# A minibinder against auxin-induced protein X15

The target is auxin-induced protein X15 from Mesangiospermae.

Target sequence: MPKKVELDQSRRRAPKGHFVVYVGSRMTRFVVPTSYLKNPVFQQLLEKAADEYGYDSHNRIVLPCDESTFQRLTTFLAKHT

Starting binder sequence: SMEEFLKKLSKKMQELLNKLVKVVKKLVPSKKKAKKVIEIFRKAFASKFEHGEVNILKIALGMKEVRKAMGKPNPKLMQKLEDLVLKLVDEIQN

Computed backbone of the complex, before any changes:
Amino acid sequence: MPKKVELDQSRRRAPKGHFVVYVGSRMTRFVVPTSYLKNPVFQQLLEKAADEYGYDSHNRIVLPCDESTFQRLTTFLAKHT
Amino acid sequence: SMEEFLKKLSKKMQELLNKLVKVVKKLVPSKKKAKKVIEIFRKAFASKFEHGEVNILKIALGMKEVRKAMGKPNPKLMQKLEDLVLKLVDEIQN
């Protein structure tokens, strides 16, 4: 009987120095470096998310940004860090 | 509780938290605002032990509140704050 692969689940966990966010209507999962917490555009996205869900939420971080826009941001940050 | 949170921290994590508190107090001249910011960060880190993960949104709030409460730019000390926060997130979350 096949079971869900434990390796697949651990690959979804964030490695050290990273955390998970969800983006867009499809709730696409992204693993991002904690250094993004210093970036002003990323800070704005987190603030907008907090406006919707509050700062006391223990739920998943959902960014109010479409996937293509977020991917362009992360590509830019990866090239300039 | 906050006391139970502190007991769960390694010595390294406690030292980093103490450094964070000192840096916030240097950046934020208002004692009332500094106390508020320090509590925001402590609650964000305590979330690891209460809910399984550091509250990243609350970390972002803490950094925003420091920037709002600074009277005068201090980019070197702000960088030190940010580096300590990121190190604590990494140490506590993982």

Every structure and outcome described here is a computed prediction, and none rests on a measurement.

## The start of helix 4 and its surroundings

The first variant carries H51N and is about level by the score with the starting design, which remains the parent sequence. In binder helix 3, H51 rests against target H58, whereas the asparagine makes a backbone hydrogen bond to target N59. One contact may simply compensate for the other.

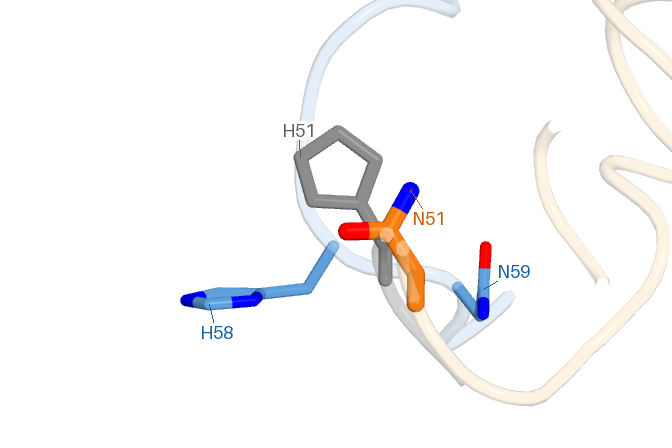
Binder mutation H51N beside target H58 and N59, with the old side chain in gray, the new one in orange and target residues in blue. Only one of the repeated predictions is pictured each time, with dashes for its possible hydrogen bonds; the description keeps to bonds found in a majority of the models.

The mutation I56T is inferior by the score and is dropped. I56, in binder helix 4, nestles among the hydrophobic target residues F19, L37 and I61. Threonine keeps only the contact with F19, although binder K58 now leans on target Y55. A smaller side chain bearing a hydroxyl probably fills this nonpolar site less well.

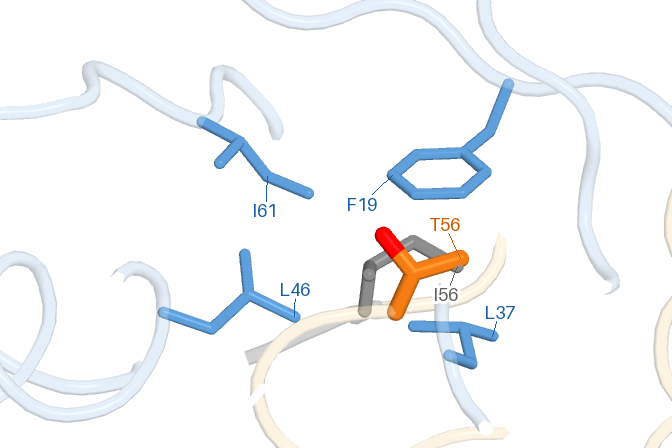
Binder mutation I56T among target F19, L37, L46 and I61.

With I56S, the design is far inferior to the parent sequence. Serine also reaches only target F19, and the gains elsewhere, a hydrogen bond from binder K58 to the backbone of target Y55 and a contact between binder V89 and target L37, do not compensate. Serine has one methyl group fewer than threonine, so the series suggests that nonpolar bulk matters here.

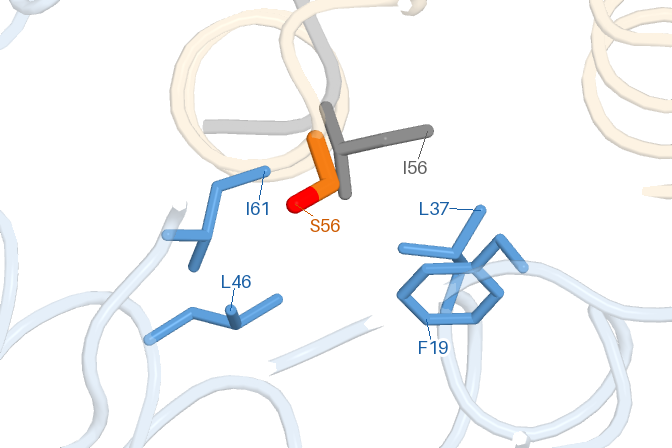
Binder mutation I56S with target F19, L37, L46 and I61.

Combining N55A, L57I and L61S gives an inferior variant, which is set aside. In the binder loop before helix 4, alanine loses the hydrogen bond from N55 to the backbone of target Y55. Binder L57 lies against target L46 and A50, while isoleucine meets target A49, A50, Y55 and I61. Binder S61 still touches Y55, as the leucine does. The whole binder also shifts, and its H51, M63 and N94 lose their contacts, so the cost cannot be assigned to one mutation.

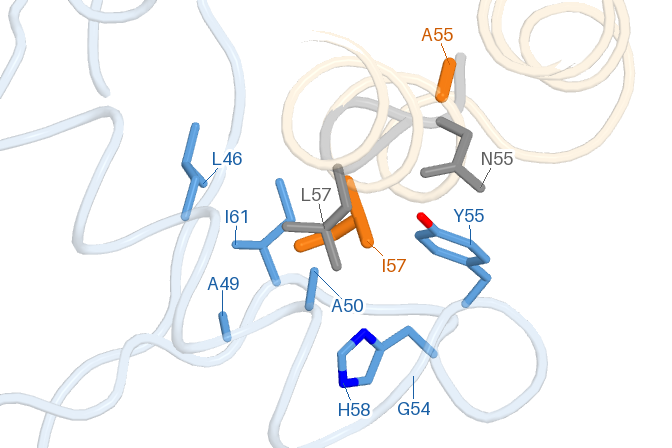
Binder mutations L57I and N55A near target L46, A49, A50, G54, Y55, H58 and I61.

## The C-terminus and the body of helix 4

N94Y leaves the score essentially unchanged and is not kept. The binder's last residue lies against target K16 in both forms. Tyrosine adds a hydrogen bond to the backbone of target H18, but such a bond may be worth little at a chain end, where motion and competition from water are common.

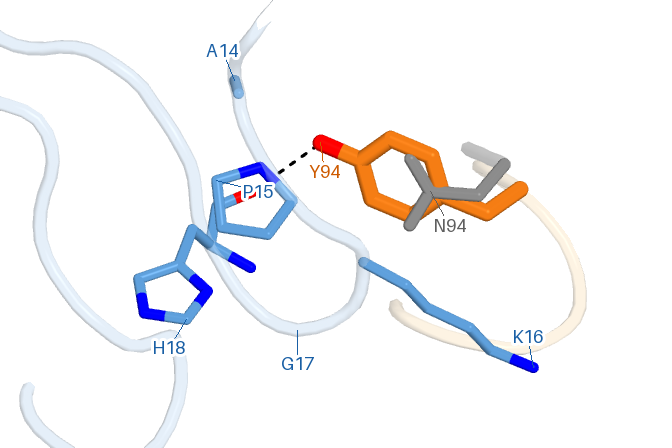
Binder mutation N94Y beside target A14, P15, K16, G17 and H18.

The variant with N55S, K58M and M63K is far inferior by the score. In the parent sequence, N55 bonds to the backbone of target Y55, K58 forms a salt bridge with target D56, and M63 rests on target L37. The variant cannot be placed on the target with confidence, so its contacts are unknown. Shortening the loop side chain, removing the salt bridge and bringing a charge near a leucine could each contribute.

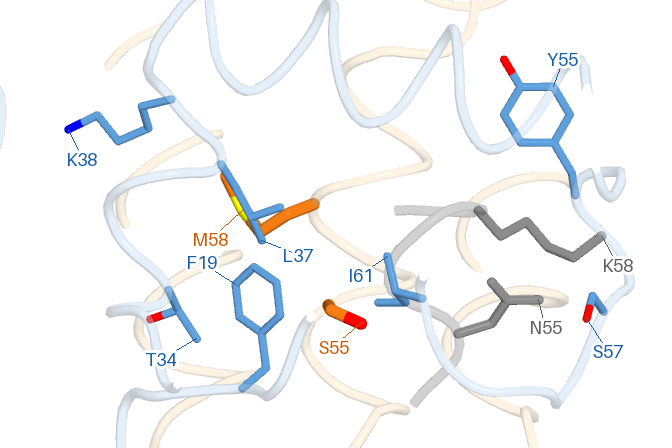
Binder mutations N55S and K58M, overlaid on the parent's pose, with target F19, T34, L37, K38, Y55, S57 and I61.

Taken alone, L61S is on a par with the parent sequence, which stays in place. Both leucine and serine touch target Y55 from helix 4, so a large hydrophobic side chain seems unnecessary here. The earlier loss with N55A, L57I and L61S therefore more likely comes from the other two mutations or from the combination.

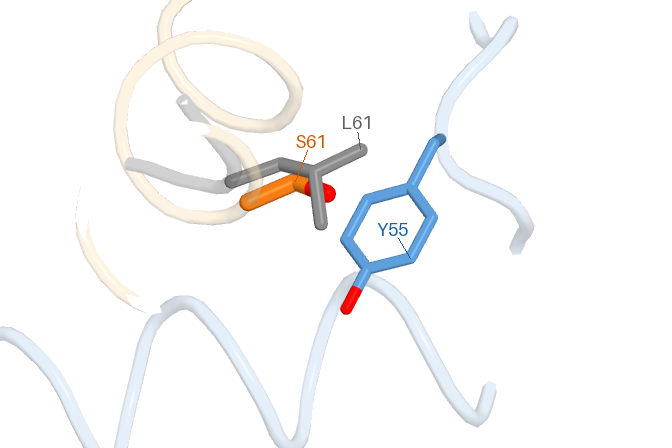
Binder mutation L61S next to target Y55.

M63I makes no appreciable difference to the score and is not retained. Methionine reaches from helix 4 to target L37, while the shorter, branched isoleucine only grazes target L37 and Q43. Close packing at this position appears dispensable.

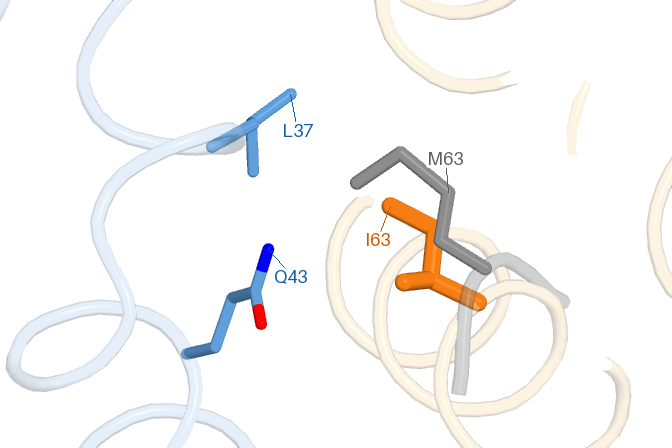
Binder mutation M63I with target L37 and Q43.

## Helices 4 and 5 along the target's helical surface

The D90N variant is superior by the score and becomes the parent sequence. In binder helix 5, D90 lies against target K16 and G17 and bonds to the G17 backbone. Asparagine instead forms a hydrogen bond with target T34. Its neutral amide can both donate and accept hydrogen bonds and is easier to withdraw from water than a carboxylate, which may explain the advantage.

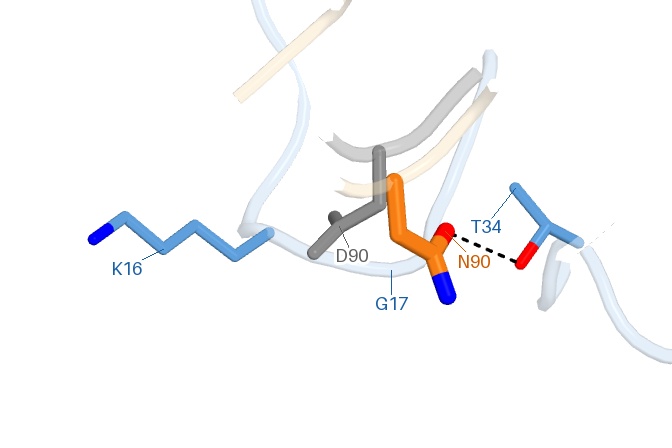
Binder mutation D90N with target K16, G17 and T34.

Introducing I59R makes the design far inferior, and isoleucine stays. I59 of binder helix 4 only brushes target L37, yet the arginine variant has no reliable placement on the target. So faint a contact does not explain the result. A long, charged side chain might disrupt the binder's own packing or crowd the neighboring nonpolar interface.

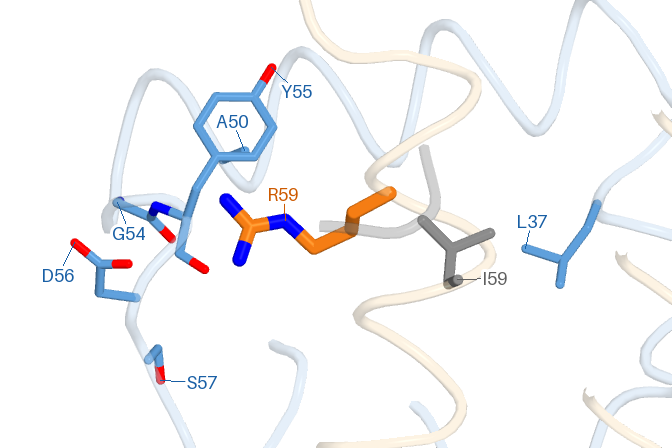
Binder mutation I59R, overlaid on the parent's pose, with target L37, A50, G54, Y55, D56 and S57.

L86Q proves superior by the score and joins D90N in the parent sequence. From helix 5, leucine touches target T34, S35, L37 and K38. Glutamine gives up L37, keeps the others and adds a hydrogen bond to K38. Meanwhile binder M63 moves from target L37 to Q43, and binder V89 takes up contact with L37. These largely polar surroundings plausibly suit a side chain that packs along its stem and bonds through its tip.

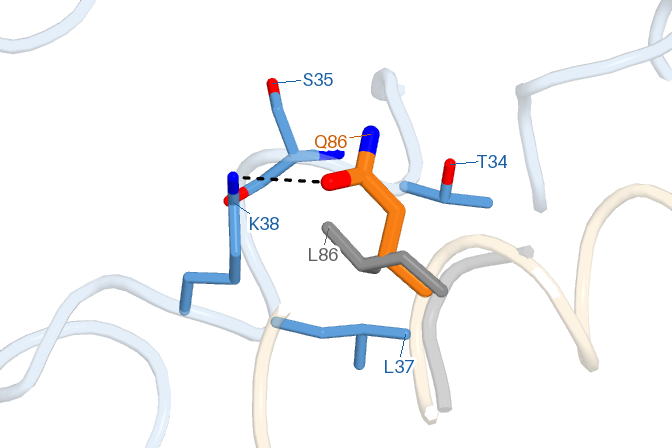
Binder mutation L86Q among target T34, S35, L37 and K38.

By the score, R67K is neither superior nor inferior, and arginine is retained. Either residue at this helix 4 position forms a hydrogen bond with target Q43, consistent with one long, positively charged donor standing in for another.

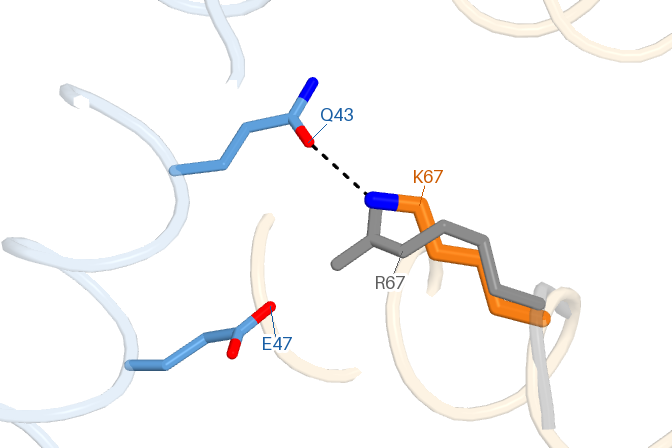
Binder mutation R67K near target Q43 and E47.

Together, Q86Y, V89N and E91D are far inferior to the parent sequence. All lie in binder helix 5. Tyrosine still covers target T34, S35 and K38 but lacks the hydrogen bond to K38. N89 loses the valine's packing against target L37 and only skims T34, while D91 loses a marginal contact with target K16. A new salt bridge between binder K64 and target D51 does not rescue the variant. The losses at positions 86 and 89 are plausible causes, though neither is tested alone.

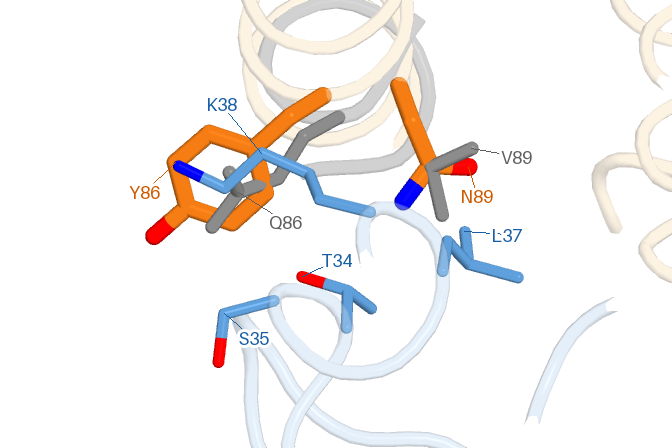
Binder mutations Q86Y and V89N with target T34, S35, L37 and K38.

## The rim and the center of the interface

A variant bearing L17F, E53Q and L61G is superior by the score, and all three mutations pass into the parent sequence. Binder position 17, in helix 2, has no stable contact with the target in either form. In the binder loop, E53 grazes target H58 and N59, and Q53 grazes only H58. Glycine at binder position 61 gives up most of the leucine's contact with target Y55. These contacts do not account for the gain, and no single mutation can be credited.

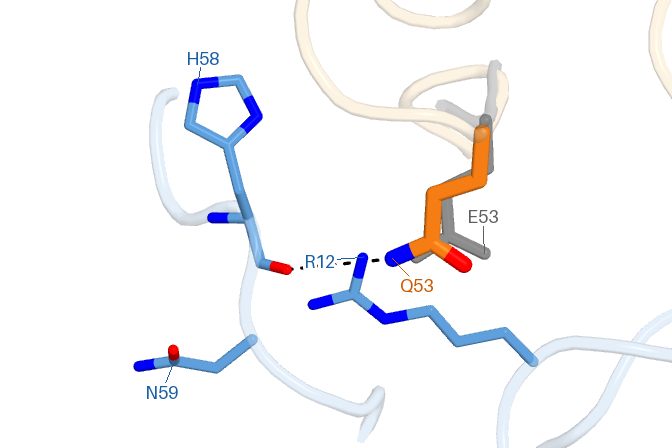
Binder mutation E53Q near target R12, H58 and N59.

The score holds about steady with N94D, which is not carried forward. The binder's terminal asparagine now only skirts target A14, P15, K16 and G17, and aspartate has no lasting contact. Binder Q93 gains hydrogen bonds to the backbone of target G17 and H18, and binder I56 gains contact with target L37, without a clear net benefit. As with N94Y, the chain end appears tolerant.

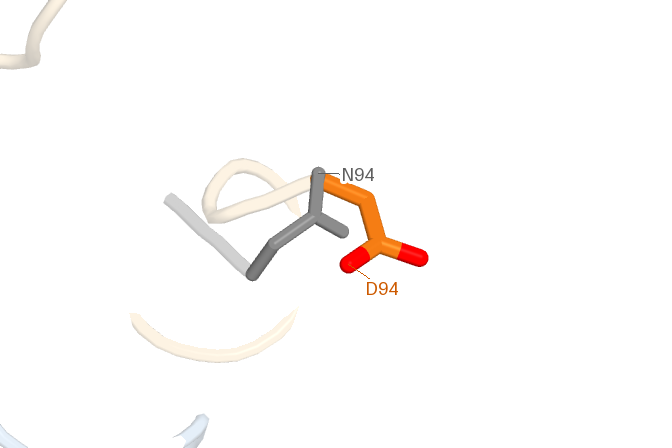
Binder mutation N94D, with no target residue near enough to be drawn.

E91R scores about the same as the parent sequence, so glutamate remains. Neither side chain at this helix 5 position engages the target steadily, which probably explains why even a charge reversal matters little.

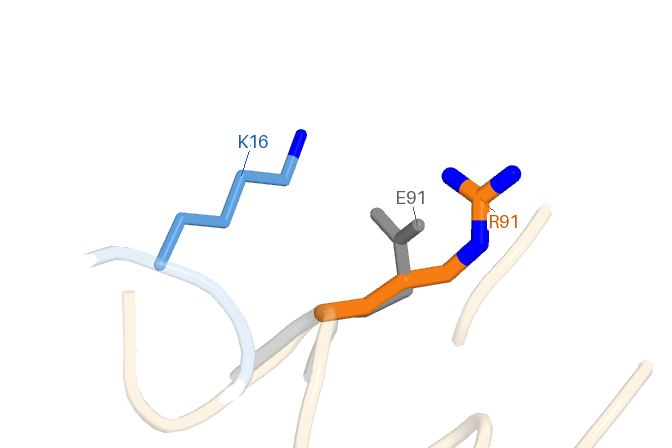
Binder mutation E91R with target K16.

The combination of I56L, K64H and D83E is inferior by the score and is discarded. In the parent sequence, I56 now sits against target F19, L46 and I61, and leucine exchanges L46 for L37. Histidine at binder position 64 keeps the lysine's contact with target E47. Binder D83 forms a salt bridge from helix 5 to target K38, which the longer glutamate scarcely touches, and binder V89 loses contact with target T34. Altered hydrophobic fit or the missing salt bridge could be responsible, but the variant does not separate the three mutations.

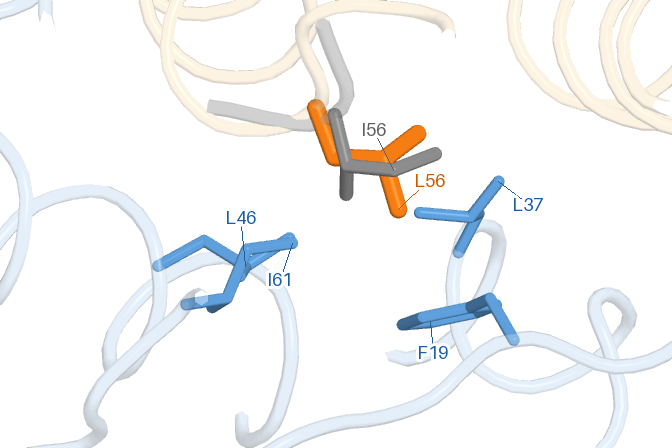
Binder mutation I56L among target F19, L37, L46 and I61.

## The interface as a whole

The best design carries L17F, E53Q, L61G, L86Q and D90N. It is far superior to the starting design by the score, and its interface is predicted with confidence.

Final binder sequence: SMEEFLKKLSKKMQELFNKLVKVVKKLVPSKKKAKKVIEIFRKAFASKFEHGQVNILKIAGGMKEVRKAMGKPNPKLMQKLEDLVQKLVNEIQN

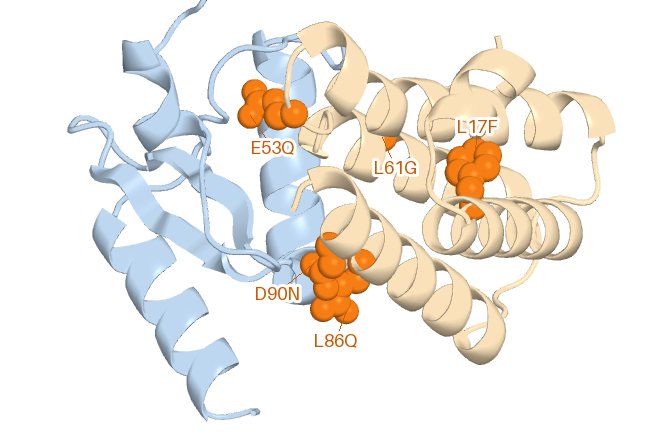
The final complex, with the target in pale blue, the binder in pale orange and side chains that differ from the start as orange spheres.

The predictions favor a binder with a hydrophobic center on helix 4, where I56 meets target F19, L46 and I61, L57 meets target L46 and A50, and A60 also rests on L46. The evidence is clearest at position 56, where isoleucine is preferred to smaller polar residues. Around this center the best design keeps polar links, from binder N55 to the backbone of target Y55, from binder K58 to target D56, and from binder R67 to target Q43 and E47.

On helix 5, the predictions favor neutral amides, with glutamine at position 86 bonding to target K38 and asparagine at position 90 bonding to target T34. An aspartate at position 83 for target K38 and a nonpolar residue at position 89 for target L37 also seem worth keeping, although that evidence, as for binder positions 55, 57 and 58, comes only from combined mutations.

Binder positions 51, 61, 63, 67, 91 and 94 tolerate the single mutations tried. For predicted binding, the changes to avoid are small polar side chains at position 56, arginine at position 59, and combinations that strip away the hydrogen bonds and salt bridges around the hydrophobic center.